Antibody variants against a Bacillales helix-turn-helix regulator

The target was a helix-turn-helix transcriptional regulator from Bacillales: MKIRLKDQGYFEELLIRKGHSKRSFAEAANIGQVTALQIANGDRNPSPRIAKRITEALEVEFDEIFVIEKPACSKA

The starting antibody Fv had a heavy chain (HC) and a light chain (LC), each numbered sequentially: VH: EVQLVESGGGLVQPGGSLRLSCAASGFTISNYIMDWVRQAPGKGLEWVADVFLKINLAIYNQRFKGRFTLSVDRSKNTLYLQMNSLRAEDTAVYYCARLDPDMQLLAYWGQGTLVTVSS VL: DIQMTQSPSSLSASVGDRVTITCKASQDISDYLAWYQQKPGKAPKLLIYSASSLHTGVPSRFSGSGSGTDFTLTISSLQPEDFATYYCQQLYDLPLTFGQGTKVEIK

Modelled complex:
């Protein structure tokens, strides 16, 4: 199972409403700038540990910004 | 340069308590995730807990059932691990470590402090 | 909890040998895997992060590979200073867990 952003546009709007740049959000969650950009752009699935830091730093519930996807079946 | 120095280890009887210290230099401790990791003599590494003061998040390995508590003295730039109700199996070298945000792993370690729990 | 199983538990090798150590996770951890080197009486030292990226100052004879559940640390030509115990660690989910270690000894 993988964690991904529900919606990039919503996430970018949320950052603005919480007073964050992508840089300040990364610092608040204690994640590197590259990793933070990859997650925000949908290019990286955060681990549960990183996702928890993001939700705590932004003071939102998991389901507001993230969804859990099951792996694609039978297509290996 | 980043330096971490643990202290406060020693010999304690079962059921006793100790407070370990991790004095940090070269960075402000409240801006980083800080971890405690232990290693029993001749054994592997075991994660104990971490804390990120910036968002007031402390997470403990449930294995210790609330016997261990993290705290920080910002004025001394020092992380503490309060250990209560100690058992023989808590005998270990205790390391303080700082998580690197870019690598998301423990890049900086102290030298460790030995805790011996014995009658 | 995510269990990390290393193989072998120990090995004997000579200077110049190619050494391979494997680490298997009990579930998919993507690339959230680190390798550490530890010498007696010393703290662990970071070698590899994100499964395959070399930490600053680590010699290029060390390399890491893998993703998901199966990971490998390779030392292409063993040097005298490489005789140590090596640990993998997952950083995917809490509690953070380590492999049991692989001791590399001089033959």
């Amino acid at each position: 199972m993988k964690i991904r952003l529900k919606d990039q546009g919503y996430f970018e709007e949320l950052l603005i409403r919480k007073g964050h740049s992508k840089r300040s959000f990364a610092e608040a969650a204690n994640i590197g700038q590259v990793t933070a950009l990859q997650i925000a752009n949908g290019d990286r699935n955060p681990s549960p540990r990183i996702a928890k830091r993001i939700t705590e730093a932004l003071e939102v519930e998991f389901d507001e910004i993230f969804v859990i996807e099951k792996p694609a079946c039978s297509k290996a | 340069e980043v330096q971490l120095v643990e202290s406060g280890g020693g010999l304690v009887q079962p059921g006793g308590s100790l407070r370990l210290s991790c004095a940090a230099s070269g960075f402000t401790i409240s801006n980083y995730i800080m971890d405690w990791v232990r290693q029993a003599p001749g054994k592997g590494l075991e994660w104990v807990a971490d804390v990120f003061l910036k968002i007031n998040l402390a997470i403990y390995n449930q294995r210790f059932k609330g016997r261990f508590t993290l705290s920080v003295d910002r004025s001394k730039n020092t992380l503490y691990l309060q250990m209560n109700s100690l058992r023989a199996e808590d005998t270990a070298v205790y390391y303080c470590a700082r998580l690197d945000p870019d690598m998301q792993l423990l890049a900086y370690w102290g030298q460790g402090t030995l805790v011996t729990v014995s009658s | 909890d995510i269990q990390m199983t290393q193989s072998p538990s120990s090995l004997s090798a000579s200077v110049g040998d190619r050494v391979t150590i494997t680490c298997k996770a009990s579930q998919d951890i993507s690339d959230y895997l680190a390798w550490y080197q530890q010498k007696p009486g010393k703290a662990p030292k970071l070698l590899i992060y994100s499964a395959s990226s070399l930490h600053t100052g680590v010699p290029s004879r060390f390399s890491g590979s893998g993703s998901g559940t199966d990971f490998t640390l390779t030392i292409s030509s063993l040097q005298p200073e490489d005789f140590a115990t090596y640990y993998c660690q997952q950083l995917y989910d809490l509690p953070l867990t380590f492999g049991q270690g692989t001791k590399v000894e001089i033959k």

All structures and binding effects described here were predicted by computation, and none is an experimental finding.

The first candidate combined HC I59→M, LC Y32→I and LC Y92→K, and ranked lower than the starting design, which remained the incumbent. HC I59 had rested against target K52. LC Y32 had hydrogen-bonded to target R44, and LC Y92 had covered target S47 and P48. The variant could not be placed reliably, so the loss of the two aromatic rings was only a plausible cause.

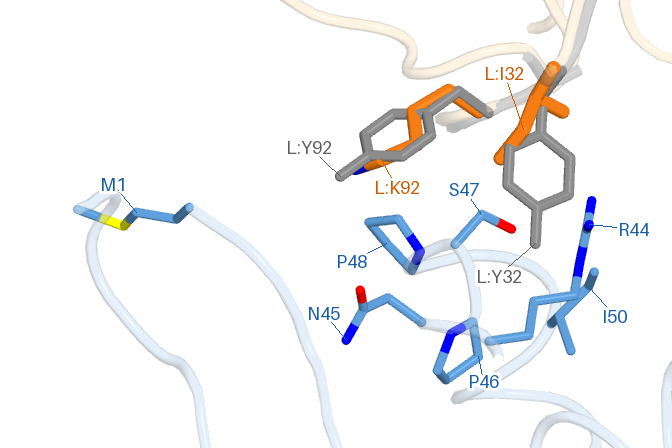
LC Y32→I and LC Y92→K overlaid on the earlier pose near target R44, S47 and P48, with old side chains gray, new ones orange and the target blue. Dashes in these pictures mark polar contacts in a single prediction; the discussion ignores those that don't recur across predictions.

HC I33→N, HC P101→Y, LC Y92→L and LC D93→R together scored below the incumbent, with no dependable binding geometry. HC I33 and HC P101 had both lain against target N30, and LC Y92 and LC D93 against target P48. The new arginine may also have been unwelcome near target R49.

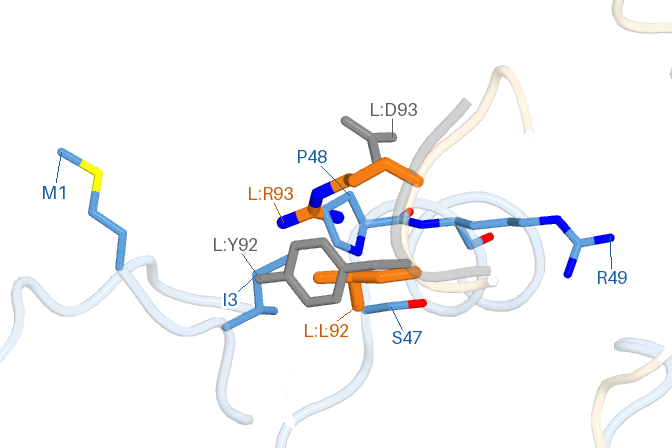
LC Y92→L and LC D93→R overlaid on the earlier pose near target S47, P48 and R49.

With HC I55→L, LC Y32→H, LC Y92→W and LC L96→Q, the modelled interface deteriorated. HC I55 had contacted target A57, and LC L96 target R49. Both tyrosine sites kept a ring, yet the pose became uncertain, so aromatic character there was not enough to sustain this combination.

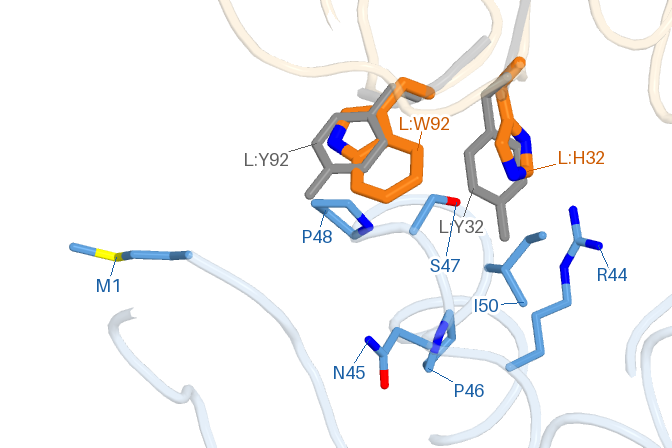
LC Y92→W and LC Y32→H beside target R44, S47, P48 and I50.

The predicted effect of HC I59→R, HC D102→L and LC Y92→T was negative. Arginine put a positive charge where isoleucine had met target K52, and threonine offered less surface for target P48. Either could have mattered, but no trustworthy complex emerged to show it.

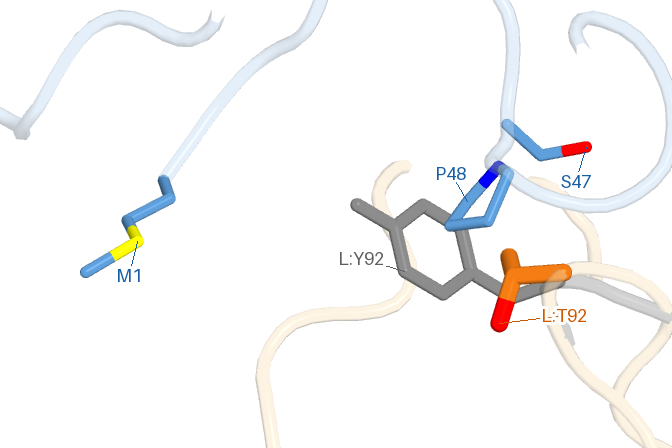
LC Y92→T overlaid on the earlier pose near target S47 and P48.

HC D102→L alone was predicted to bind worse and left the orientation unresolved. The aspartate, in the third HC loop, had only grazed target G32 and Q33. Such faint contact did not explain the loss, although a bulky hydrophobic group may have suited this polar edge poorly.

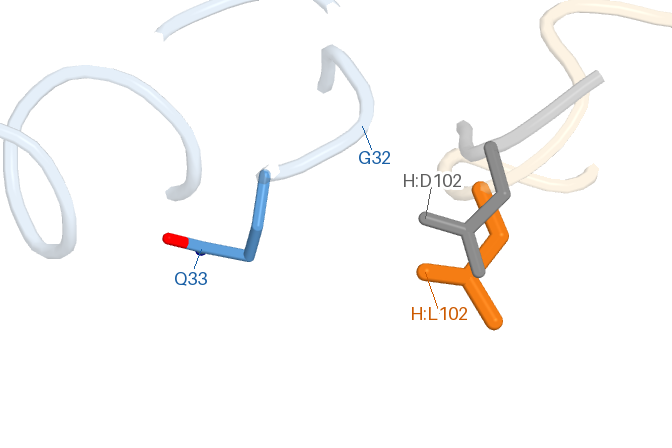
HC D102→L beside target G32 and Q33.

A candidate carrying HC P101→Y, HC Q104→V and LC Y92→L ranked lower and had no reliable pose. HC Q104 had hydrogen-bonded to target R53 and the backbone of target N30, which a valine side chain cannot do. Replacing HC P101 might also have loosened a loop whose backbone bonded to target G32.

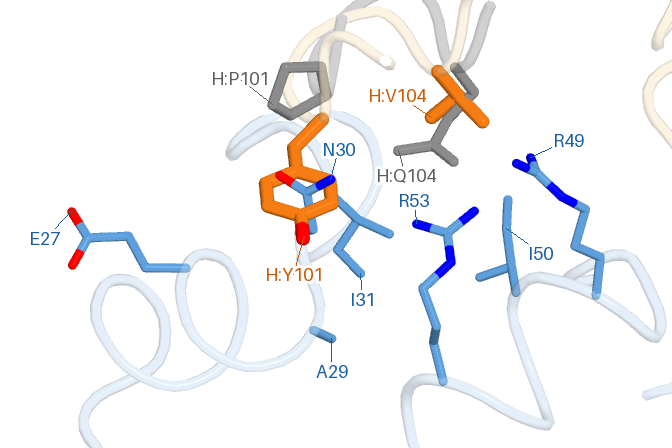
HC Q104→V and HC P101→Y overlaid on the earlier pose near target N30, I31 and R53.

HC I33→V, HC F52→Y, HC D102→A and LC L91→Q scored above the starting design, and this candidate became the incumbent. HC Y52 kept the phenylalanine's contacts with target A28, A29 and N30, reached target R53, and added hydrogen bonds to the backbone of target E27 and A28. A hydroxyl suits the exposed carbonyls at a helix end, making this a likely contributor, though it was not isolated. HC V33 preserved the contacts with target N30 and R53, while HC A102 and LC Q91 stayed peripheral.

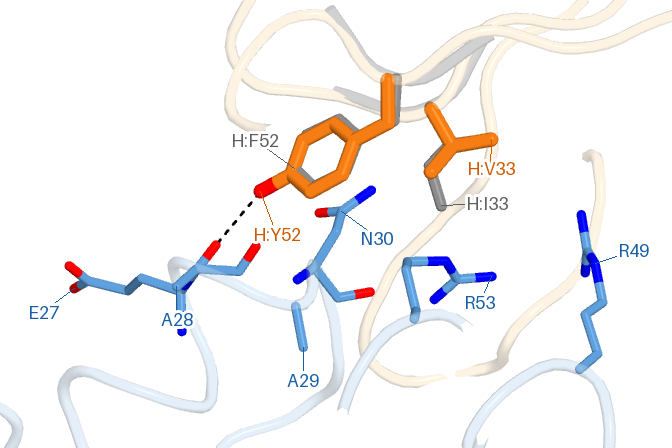
HC F52→Y and HC I33→V beside target E27, A28, N30 and R53.

HC Y32→N ranked about level with the incumbent and was not kept. Both residues merely brushed target N30, suggesting that this ring in the first HC loop contributed little.

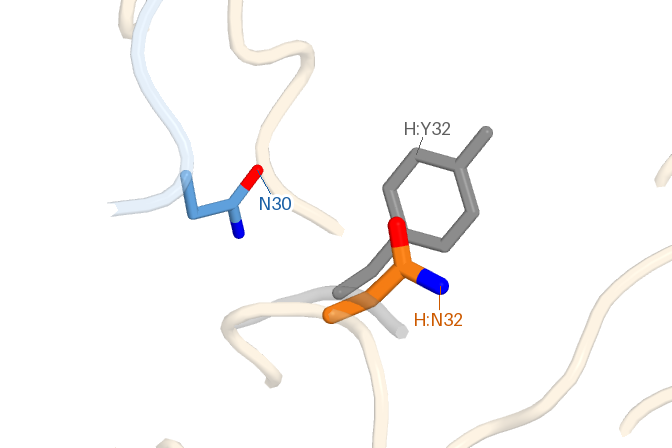
HC Y32→N beside target N30.

The modelled interface deteriorated sharply with HC Y32→R, LC L94→P and LC L96→Y, and no firm placement was found. Both leucines, in the third LC loop, had lain against target R49. Proline could have bent that loop and tyrosine crowded it, while the new arginine added charge facing an already basic surface.

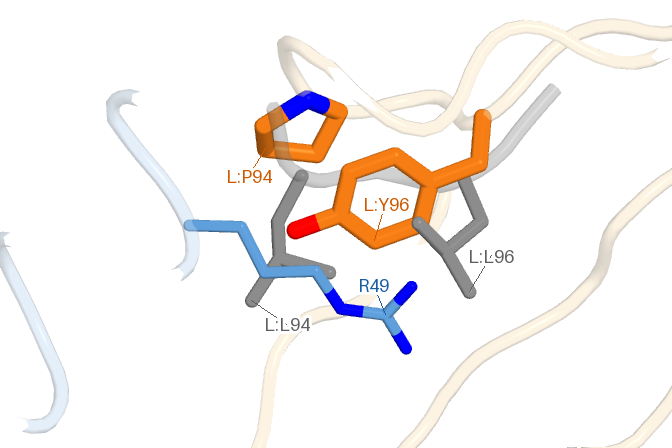
LC L96→Y and LC L94→P beside target R49.

HC Y52→H scored far below the incumbent, and the pose became doubtful. Histidine is shorter and more polar than tyrosine, and probably could not both cover target A28 to N30 and reach the backbone of target E27. Phenylalanine had supported a defined complex without a hydroxyl, so the larger, less polar ring seemed important in itself.

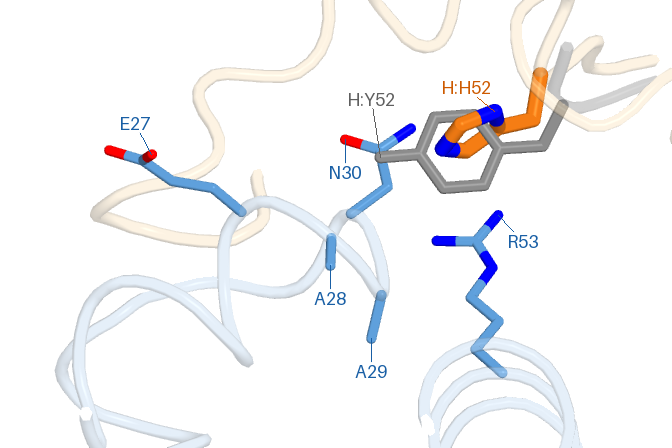
HC Y52→H beside target E27, A28, N30 and R53.

For HC V33→D, HC D35→R and LC S30→T, the predicted effect was negative, with no settled geometry. Aspartate replaced a nonpolar contact with target N30 and R53, and the charge reversal at HC 35 risked repelling nearby target R49. LC S30 had only skimmed target K2.

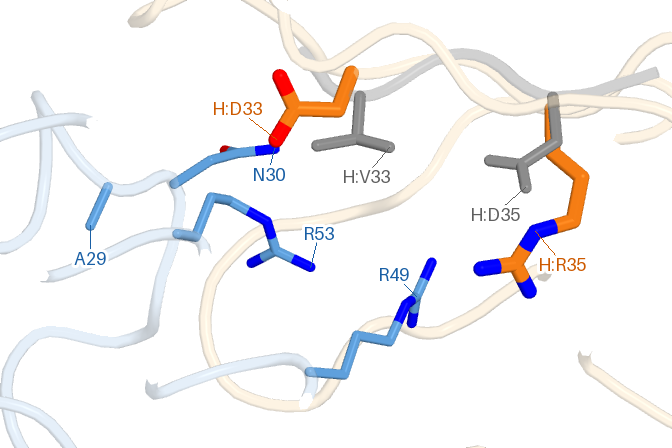
HC V33→D and HC D35→R overlaid on the earlier pose near target N30, R49 and R53.

HC D35→L, HC I55→K, HC P101→W and LC D93→M ranked far lower and yielded no credible complex. The set removed two acids near target P48 and R49, and a hydrophobic contact with target E56 and A57. Tryptophan may also have been too large for the place proline had held against target N30 and I31.

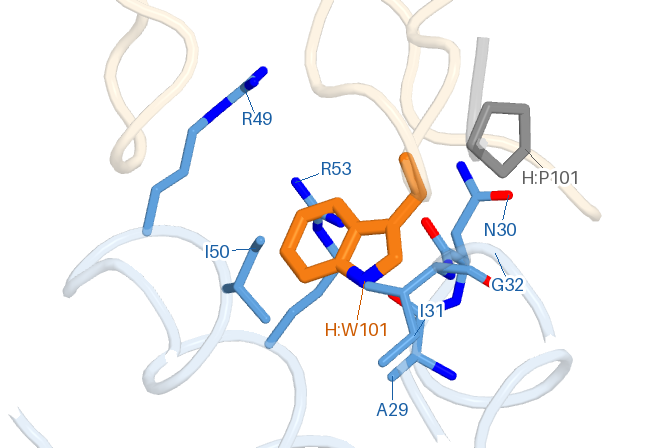
HC P101→W overlaid on the earlier pose near target N30, I31 and G32.

LC L96→K by itself was predicted to bind much worse. Leucine had given target R49 an uncharged surface to lie on, whereas lysine would bring like charges together. Repulsion or the cost of burying a charge was a reasonable inference, though the new pose was too uncertain to confirm either.

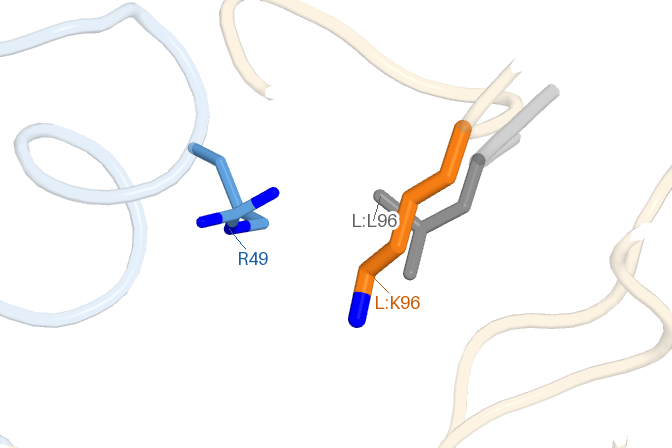
LC L96→K beside target R49.

The combination of HC D35→T, LC S30→G and LC Y32→F scored far below the incumbent and could not be positioned with confidence. LC Y32 had hydrogen-bonded to the backbone of target N45 and S47, and phenylalanine kept its ring but lacked the hydroxyl. Losing the acid near target R49, or loosening the first LC loop with glycine, could also have contributed.

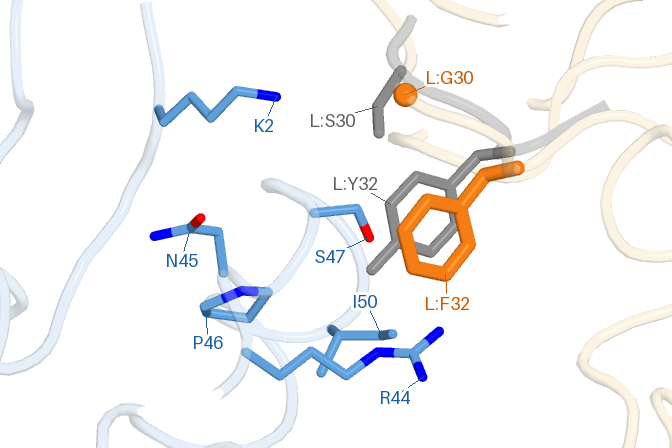
LC Y32→F and LC S30→G overlaid on the earlier pose near target K2, N45 and S47.

With HC L105→A, the modelled interface improved greatly, and the mutation was carried forward. Neither residue made steady contact with the target. Elsewhere, HC Y52 lost its bond to target A28 and its contact with target A29, and LC Y32 lost its bond to target N45. The contacts therefore did not explain the gain. The smaller side chain may have let the third HC loop settle more favorably.

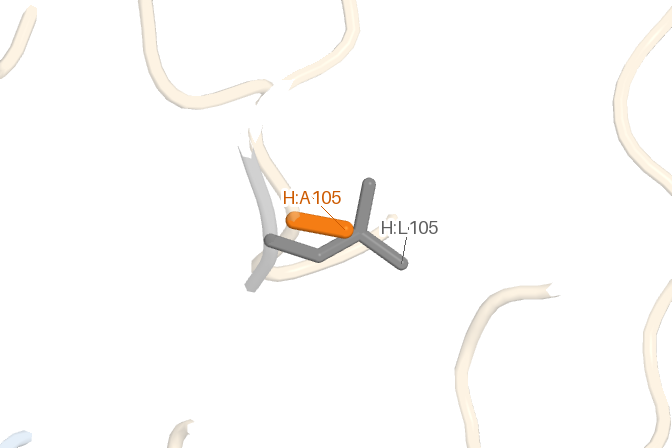
HC L105→A, with no target residue close enough to be drawn.

HC Y32→W, HC L99→D, LC Y32→H and LC Y92→N ranked far below the new incumbent, with an indeterminate pose. HC L99 had lain against target R49, and the LC tyrosines had covered target S47, P48 and I50. Any attraction between the new aspartate and target R49 was apparently insufficient to offset the other changes.

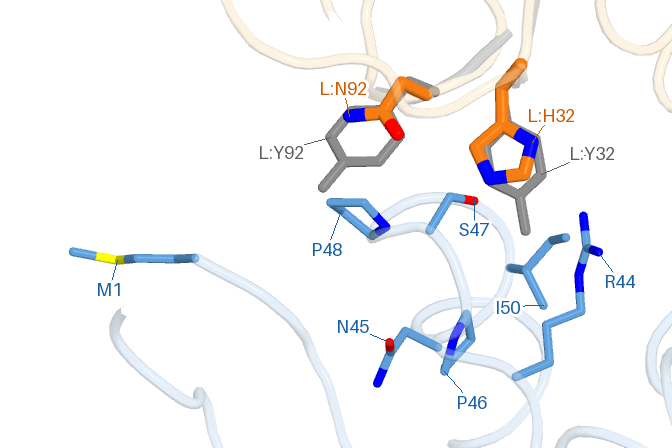
LC Y32→H and LC Y92→N overlaid on the earlier pose near target S47, P48 and I50.

The predicted effect of HC Y32→R, HC K54→Y, LC Y32→N and LC L96→A was strongly negative, and no convincing arrangement was found. The two HC residues had been marginal, near target N30 and near target E27 and A28, respectively. Shrinking the LC side chains that had met target S47, I50 and R49 seemed the likelier cause.

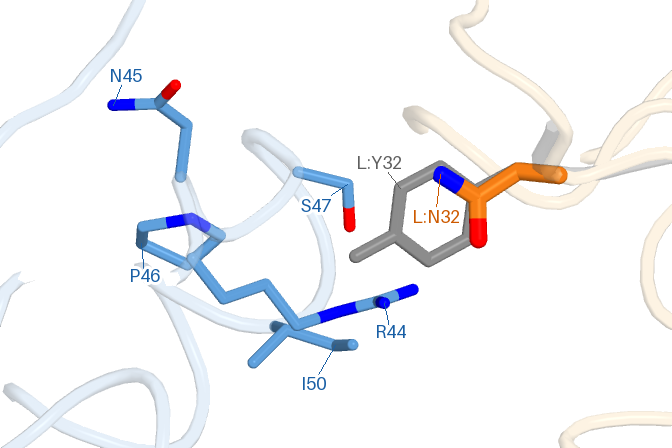
LC Y32→N overlaid on the earlier pose near target S47 and I50.

HC M103→A, LC S30→D and LC P95→S were together predicted to bind better, and all were kept. None of the old residues had held a steady target contact, but LC D30 formed a salt bridge with target K2. HC Y52 regained its bond to target A28 and its contacts with target A29 and R53, while LC Q91 lost a hydrogen bond to target R49 and LC D93 left target P48. The salt bridge was the most direct explanation, although the other two mutations could have helped by reshaping their loops.

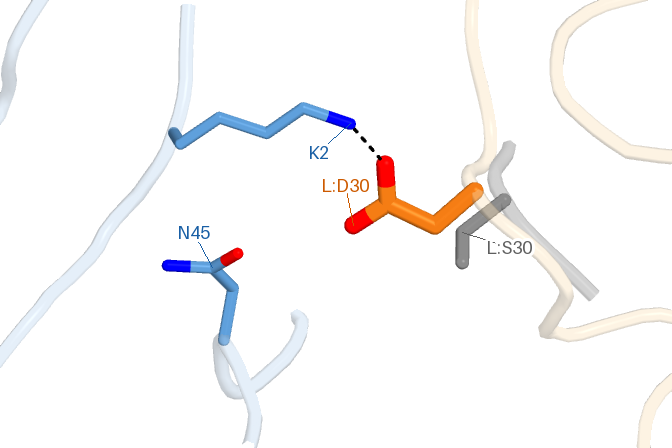
LC S30→D beside target K2 and N45.

This candidate was the best overall, ranking far higher than the start with a confidently modelled interface. It carried HC I33→V, F52→Y, D102→A, M103→A and L105→A, and LC S30→D, L91→Q and P95→S.

Its sequence was: VH: EVQLVESGGGLVQPGGSLRLSCAASGFTISNYVMDWVRQAPGKGLEWVADVYLKINLAIYNQRFKGRFTLSVDRSKNTLYLQMNSLRAEDTAVYYCARLDPAAQALAYWGQGTLVTVSS VL: DIQMTQSPSSLSASVGDRVTITCKASQDIDDYLAWYQQKPGKAPKLLIYSASSLHTGVPSRFSGSGSGTDFTLTISSLQPEDFATYYCQQQYDLSLTFGQGTKVEIK

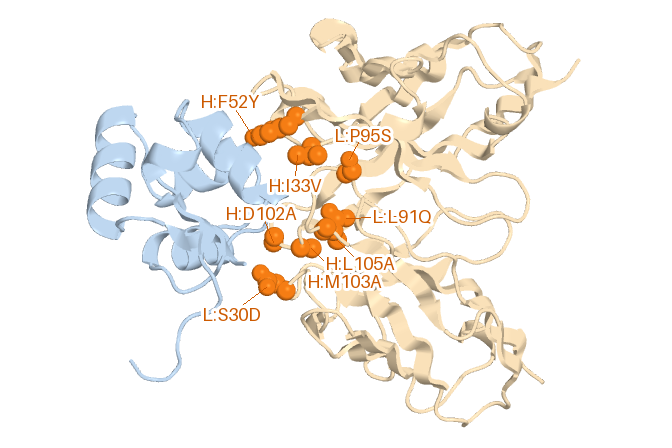
The final complex, with the target pale blue, the binder pale orange and side chains that differ from the start shown as orange spheres.

Against this target, the predictions favored a binder that covered two neighboring patches. Around target E27 to G32 and R53, they favored tyrosine at HC 52, a compact hydrophobic residue at HC 33, proline at HC 101 and a hydrogen-bonding glutamine at HC 104, with HC I55 and L57 resting on the helix from target K52 to A57. Around target R44 to I50, they favored tyrosines at LC 32 and 92 and leucines at LC 94 and 96. Acids met the target's basic groups: HC D50 paired with R49, LC D31 with R44, and LC D28 and D30 with K2. A small residue at HC 105 was favored despite making no steady contact.

The clearest changes to avoid were histidine at HC 52, lysine at LC 96 and leucine at HC 102, each unfavorable on its own. Every candidate that replaced LC Y32, LC Y92 or HC P101 also ranked lower, but always alongside other mutations, so the case for keeping them was less direct.